Designing a nanobody against VapC

The target is the tRNA(fMet)-specific endonuclease VapC from Methanobrevibacter.

Target sequence: MSKPYFLDTSFIIAYAIATDNHHIKTEHLEDIILNNPCHINNGILNECITVSYNKTKSLKISQEVYYIIIDNFKILNEYNIVNYNAKTMDLFNKHNGKLSFTDSGIITTMKENNIFDLLTFDTQFKKENSINVIDK

Starting nanobody, numbered sequentially rather than by an antibody scheme: QVQLVESGGGLVQPGGSLRLSCAASGSIFPASTVGWYRQAPGEQRESVASMTRNGRTDYADSVKGRFTISRDNAKNTVALQMNSLKPEDTAVYYCHALGTRRFRIKEYWGQGTQVTVSS

Predicted structure:
């Protein structure tokens, strides 16, 4: 039985790009990615393209990251969520700005879509009790 | 293991033409960004030409208008047509592909083929 997962930028970059410091950590998570529906939102798409370029200085690699996302992941449109900005601002305040507005938007998107498992290497997410962080 | 094999290099006089070809041992090119890099002795390897899987091309400024990249997905080959060759084009030319396997980016390089432009 498959179950939905949400991915953030740190995980996607580490998984896709062999030179990332966290790439080796993703080896045990490959079966999850290949066998379950994987989700992001628009904020994560925007970050992935920019971060992959900043990290590699390669438009070619950023383009491959784009293709991986478009071909294989579901993009949930966070702006379809009623009161998305207000809900996300509440989470940003709850975490005292330690989670960025984009990262707080991940939690909003996950809760509104009944997704509770997040693949990330950002440990700040472990402070959010409503989600399960998967980093191993 | 997918391998890339270049051919078509050699010695040519200034103003001449060469056509490089690159064959892959597996069918990776239809879903790959393909390209050609070159490296002269003592220089860094530089991108010469690339083509995305949707056909968008990019060329180094030094070769624009003289070099043309193409691909033949049925033959699983990539080519570089080099016209109006100059001594500064002398280098080892490498076939390159970026693709995706199991949602990970995979990079492939050929062994290189020497191009020498000299009288």
């Amino acid at each position: 039985m498959s179950k939905p997962y949400f991915l953030d930028t740190s995980f996607i970059i580490a998984y896709a790009i062999a030179t990332d410091n966290h790439h080796i950590k993703t080896e045990h998570l490959e079966d999850i990615i290949l066998n379950n529906p994987c989700h992001i939102n628009n904020g994560i798409l925007n970050e992935c393209i920019t971060v992959s370029y900043n990290k590699t200085k390669s438009l070619k690699i950023s383009q491959e990251v784009y293709y991986i996302i478009i071909d294989n992941f579901k993009i949930l449109n966070e702006y379809n969520i009623v009161n998305y900005n207000a809900k996300t601002m509440d989470l940003f305040n709850k975490h005292n700005g330690k989670l960025s507005f984009t990262d707080s938007g991940i939690i909003t998107t996950m809760k509104e879509n009944n997704i509770f498992d997040l693949l990330t290497f950002d440990t700040q997410f472990k402070k959010e009790n409503s989600i399960n962080v998967i980093d191993k | 293991q997918v391998q890339l094999v270049e051919s078509g290099g050699g010695l040519v006089q200034p103003g001449g033409s060469l056509r490089l070809s690159c064959a892959a041992s597996g069918s990776i090119f239809p879903a790959s960004t393909v390209g050609w890099y070159r490296q002269a002795p003592g220089e860094q390897r530089e991108s010469v030409a690339s083509m995305t899987r949707n056909g968008r091309t990019d060329y180094a400024d030094s070769v624009k208008g003289r070099f043309t990249i193409s691909r033949d997905n049925a033959k699983n080959t990539v080519a570089l047509q080099m016209n109006s060759l100059k001594p500064e084009d002398t280098a080892v030319y490498y076939c390159h592909a970026l693709g995706t396997r199991r949602f990970r980016i995979k990079e492939y390089w050929g062994q290189g083929t020497q191009v020498t432009v000299s009288s």

All structures and binding outcomes here are computed predictions, not measurements.

Step 1. With glutamate in place of Leu98 and histidine in place of Ile105, both in CDR3, the binder is predicted to bind far worse. In the starting design, Leu98 rests against target Lys60, Ile61 and Glu64, while Ile105 lies against target Ala16 and Glu64 and shares a backbone hydrogen bond with Ala16. The variant cannot be placed reliably on the target. Polar groups probably suit these packing positions poorly, though the two effects cannot be separated. Neither swap is kept.

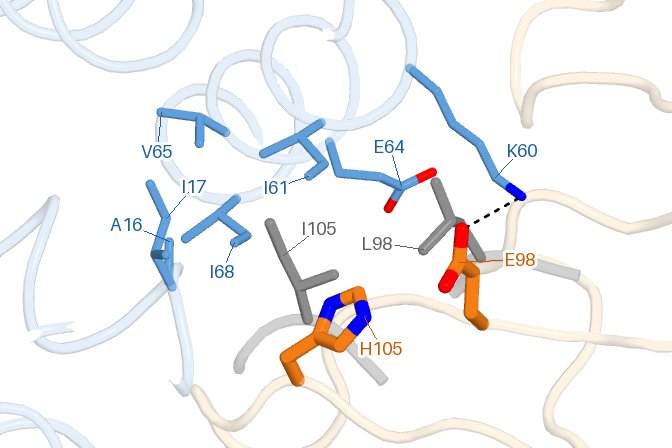
Glutamate in place of Leu98 and histidine in place of Ile105, with old side chains gray, new ones orange, and target residues including Ala16, Lys60, Ile61 and Glu64 blue. Only one of the repeated predictions is pictured each time, with dashes for its possible hydrogen bonds; the text goes by what most predictions agree on, which may be fewer bonds.

Step 2. Serine in place of Leu98, on its own, sends predicted binding sharply downward. No dependable bound structure emerges. Serine is small and polar, so it presumably cannot fill the space that leucine occupies against target Ile61 and the hydrocarbon stems of Lys60 and Glu64. Leucine stays.

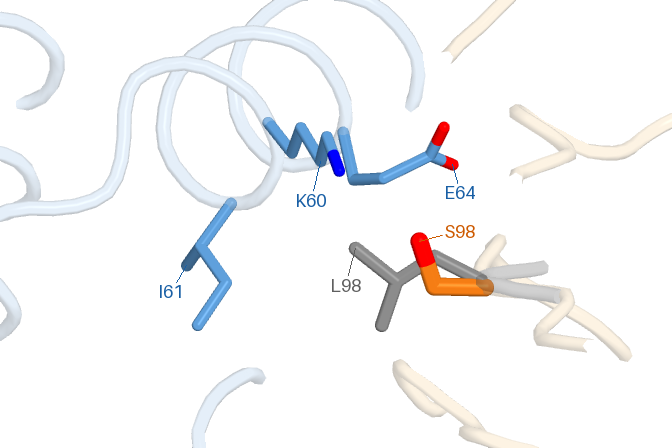
Serine in place of Leu98, laid onto the earlier design's pose beside target Lys60, Ile61 and Glu64.

Step 3. With lysine in place of Arg104 in CDR3, the modelled interaction is severely undermined. The arginine lies against target Tyr15 and His23, hydrogen bonds to Thr26 and the backbone of Tyr15, and forms a salt bridge with Glu30. Lysine preserves the charge, yet leaves the binding arrangement uncertain. The site therefore seems to need arginine's flat guanidinium group, which can donate hydrogen bonds across a wider span. The swap is dropped.

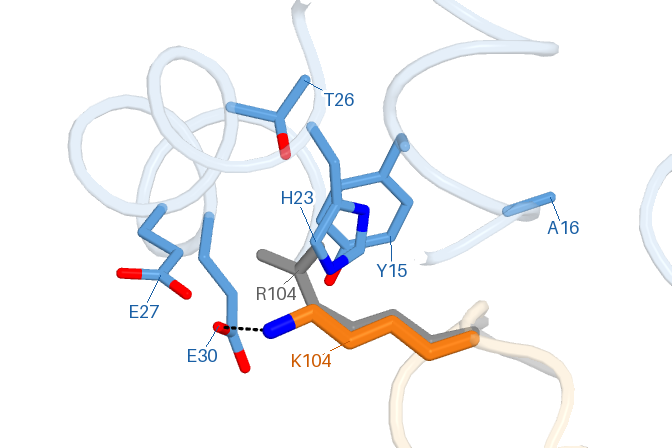
Lysine in place of Arg104, near target Tyr15, His23, Thr26 and Glu30.

Step 4. The model estimates that arginine in place of Ile105 greatly diminishes binding. Isoleucine fits against target Ala16 and Glu64, whereas the variant yields no trustworthy complex. Arginine could in principle pair with that glutamate, but it is probably too long and polar for the space. Isoleucine is retained.

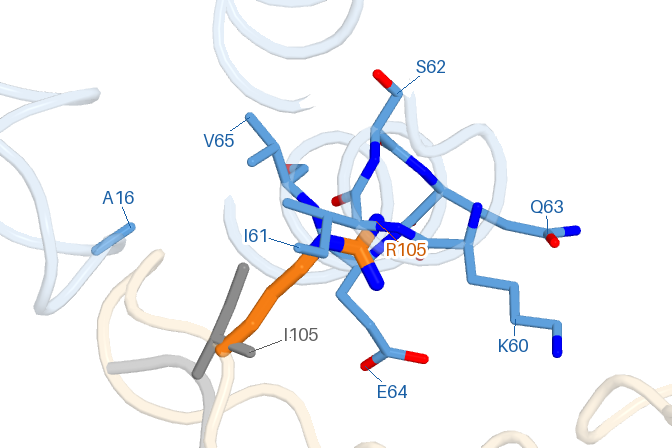
Arginine in place of Ile105, laid onto the earlier design's pose near target Ala16, Ile61 and Glu64.

Step 5. Compared with the best design so far, proline in place of Ser50 in CDR2 gives weaker predicted binding. Serine only grazes target Lys60, and proline makes no lasting contact. Binder Arg53 gains a salt bridge to target Glu64, while binder Thr33 loses its hydrogen bond to that residue. Proline restricts the backbone and lacks an amide hydrogen, so it may disturb the structure supporting nearby contacts. It is not adopted.

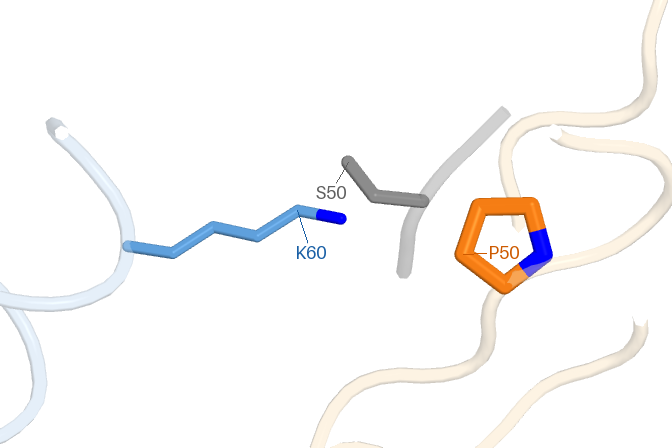
Proline in place of Ser50, with target Lys60.

Step 6. With serine in place of Thr33 in CDR1, the binder is expected to bind about as well as before. Threonine sits against target Lys60 and hydrogen bonds to Glu64, while serine merely brushes both. A new salt bridge from binder Arg53 to target Glu64 may offset the loss. With nothing gained, threonine stays.

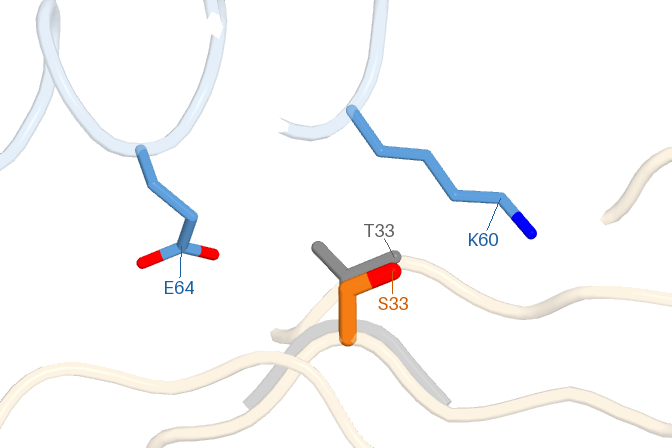
Serine in place of Thr33, with target Lys60 and Glu64.

Step 7. Phenylalanine in place of Arg53 in CDR2, together with isoleucine in place of Thr100 in CDR3, moves predicted binding steeply downward. Arg53 lies against target Tyr67 and forms a salt bridge with Asp71. Binder Thr100 hydrogen bonds to target Glu64 and touches Ile68. Neither replacement has a polar side chain, which may explain why the variant finds no convincing fit, but the loss cannot be assigned to either alone. Both are discarded.

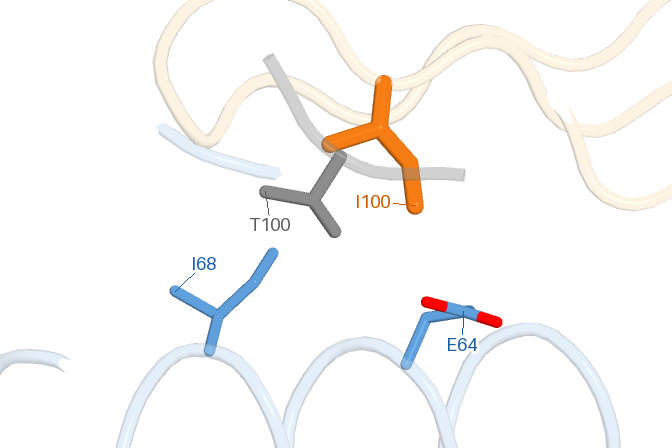
Isoleucine in place of Thr100, with target Glu64 and Ile68.

Step 8. Owing to aspartate in place of Asn54 in CDR2, the modelled interaction is greatly reinforced. Asparagine scarcely reaches target Tyr67, whereas aspartate packs against it and forms a hydrogen bond. The two side chains are similar in size, so the likely advantage is the carboxylate, a strong acceptor for a tyrosine hydroxyl. Elsewhere, binder Ile105 gains contact with target Ile61, and binder Thr100 loses its hydrogen bond to target Glu64. This variant becomes the best design so far.

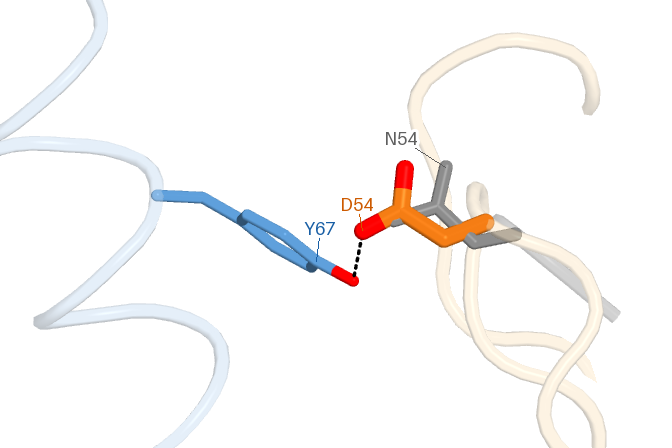
Aspartate in place of Asn54, with target Tyr67.

Step 9. By the model's estimate, serine in place of Thr100 boosts binding. Serine keeps the contact with target Ile68 and adds a backbone hydrogen bond to Glu64. That glutamate in turn loses its hydrogen bond with binder Thr33 and its packing with binder Leu98. Removing threonine's methyl branch may let the loop settle more comfortably against the target helix. Ser100 is carried forward alongside Asp54.

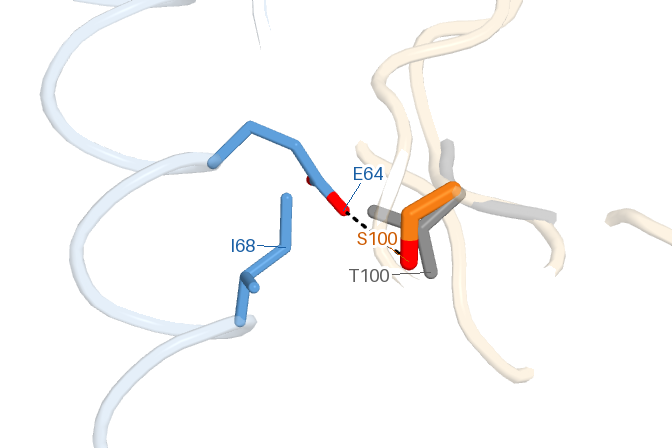
Serine in place of Thr100, with target Glu64 and Ile68.

Step 10. Against the best design so far, glutamine in place of Gly99 in CDR3 makes computed binding much weaker. Either residue only skims target Glu64, but neighbouring contacts shift. Binder Ser100 loses its backbone bond to target Glu64, which regains its contacts with binder Thr33 and Leu98. Binder Arg102 loses its packing against target Leu34, and binder Arg104 trades a hydrogen bond to the backbone of target Thr26 for one to His23. Glycine may permit a loop shape that glutamine strains, and it is retained.

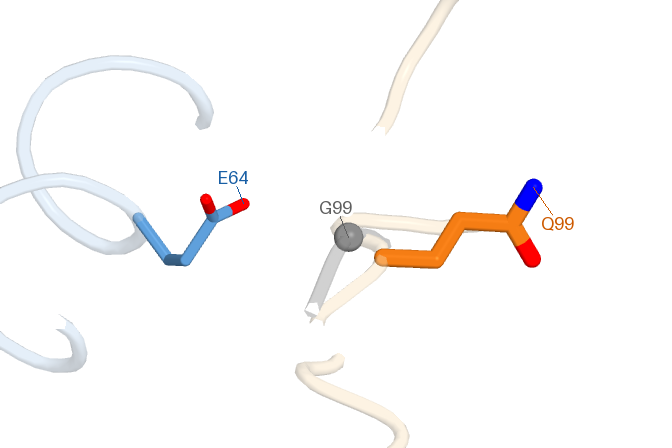
Glutamine in place of Gly99, with target Glu64.

Step 11. With valine in place of Arg101 in CDR3, the binder is predicted to bind much the same. Neither side chain holds a steady contact with the target, which probably explains why such different chemistry matters so little. The swap is not carried forward.

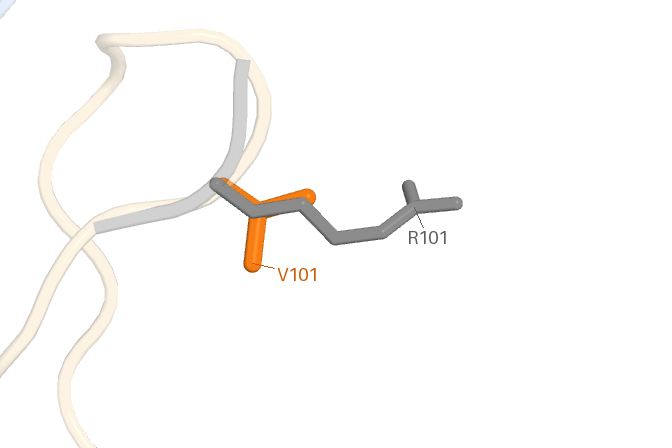
Valine in place of Arg101, with no target residue close enough to be drawn.

Step 12. Serine in place of Arg56 in CDR2 and methionine in place of Arg104 take predicted binding far downward. Serine gives up arginine's hydrogen bond to target Gln63. Methionine still lies against target Tyr15 and His23, but loses the hydrogen bonds to Tyr15 and Thr26 and the salt bridge to Glu30. Either swap may contribute, although step 3 already points to the importance of Arg104. Both arginines stay.

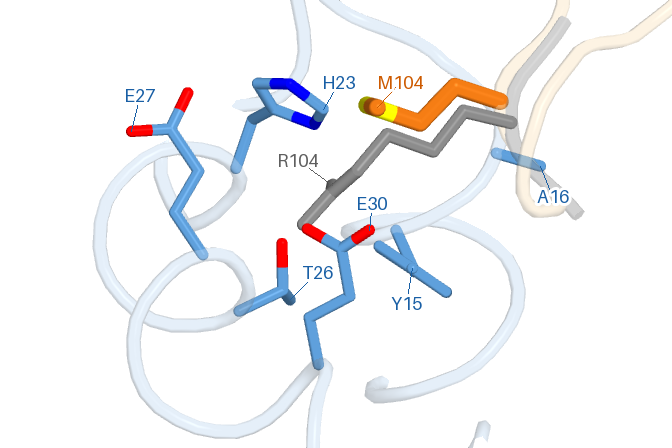
Methionine in place of Arg104, near target Tyr15, His23, Thr26 and Glu30.

Step 13. With glutamine in place of Arg104 and leucine in place of Ile105, the computed interaction is undermined. Of arginine's contacts, glutamine retains only the packing against target Tyr15. Leucine preserves the backbone bond to target Ala16 and the contact with Glu64, but shifts its other packing from Ala16 and Ile61 to Ile17 and Ile68. Binder Leu98 also regains contact with target Glu64. The lost polar network is a plausible cause, though leucine's share is unknown. Neither swap is kept.

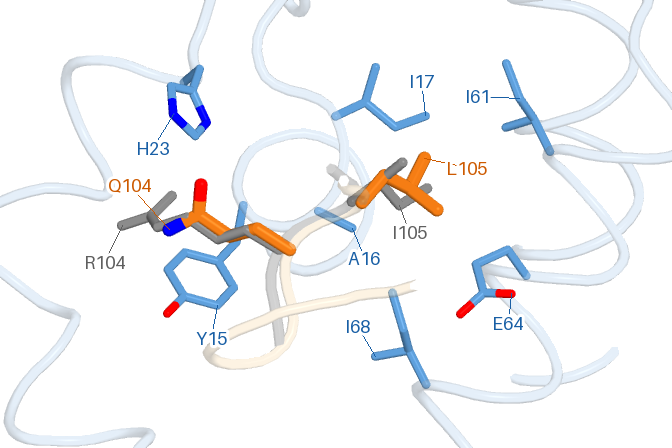
Glutamine in place of Arg104 and leucine in place of Ile105, near target Tyr15, Ala16, Ile17, Glu64 and Ile68.

Step 14. The model estimates that lysine in place of Ala31 in CDR1, with methionine in place of Phe103 in CDR3, boosts binding. Alanine has no steady partner, while lysine comes just within reach of target Glu64 and Asp71, whose negative charges may attract it. Methionine keeps phenylalanine's contacts with target Tyr15, Ile33, Asn72 and Phe73, and exchanges Leu34 for Ile68. Its flexible chain may adapt well to this largely hydrophobic pocket. Neither swap is tested alone, so the credit belongs to the pair, and both are carried forward.

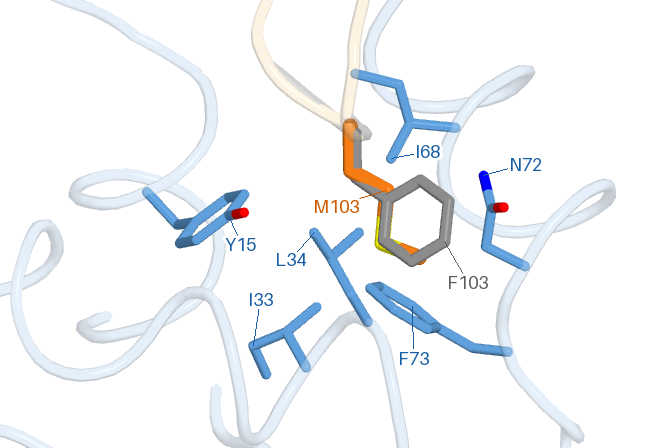
Methionine in place of Phe103, among target Tyr15, Ile33, Leu34, Ile68, Asn72 and Phe73.

Step 15. Set against the updated best design so far, valine in place of Arg101 gives roughly equivalent predicted binding. As in step 11, neither residue engages the target consistently, and arginine remains.

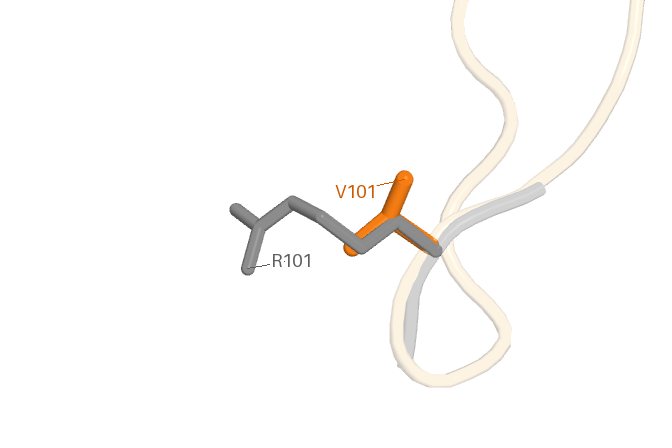
Valine in place of Arg101, with no target residue near enough to show.

The best design overall comes from step 14 and is predicted to bind far better than the starting nanobody. It has lysine in place of Ala31, aspartate in place of Asn54, serine in place of Thr100 and methionine in place of Phe103, and its interface is modelled with confidence.

Final sequence: QVQLVESGGGLVQPGGSLRLSCAASGSIFPKSTVGWYRQAPGEQRESVASMTRDGRTDYADSVKGRFTISRDNAKNTVALQMNSLKPEDTAVYYCHALGSRRMRIKEYWGQGTQVTVSS

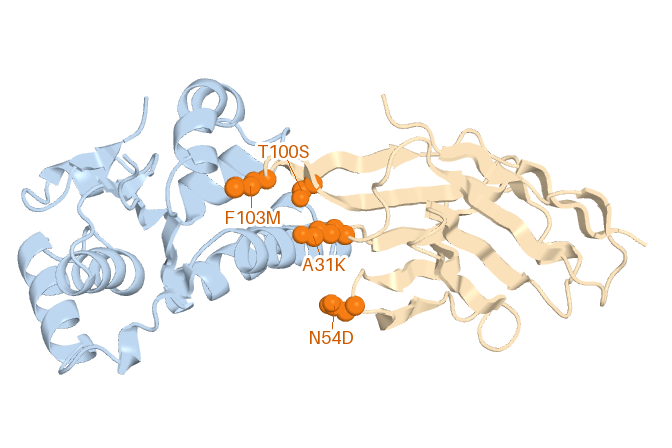
The final complex, with the target pale blue, the binder pale orange, and side chains that differ from the start as orange spheres.

For this target, the predictions favor an interface carried mainly by CDR3. Binder position 104 calls for arginine, which combines packing, hydrogen bonds and a salt bridge among target Tyr15, His23, Thr26 and Glu30, with binder Arg102 also pairing with that glutamate. Hydrophobic side chains supply the surrounding fit: leucine at 98, isoleucine at 105, and methionine or phenylalanine at 103. Small residues suit the intervening loop, with glycine at 99 and serine at 100.

Outside CDR3, the predictions favor aspartate at 54 to hydrogen bond with target Tyr67, flanked by binder Arg53 and Arg56, which reach target Asp71 and Gln63. The binder's framework residues Tyr37 and Ser47 hydrogen bond to target Lys60, and lysine at binder position 31 is favored in company with Met103. Serine at 33 and valine at 101 appear tolerated. The changes to avoid are replacing Arg104, even with lysine, putting polar or charged side chains at 98 or 105, introducing glutamine at 99 or proline at 50, and making 53 and 100 hydrophobic together.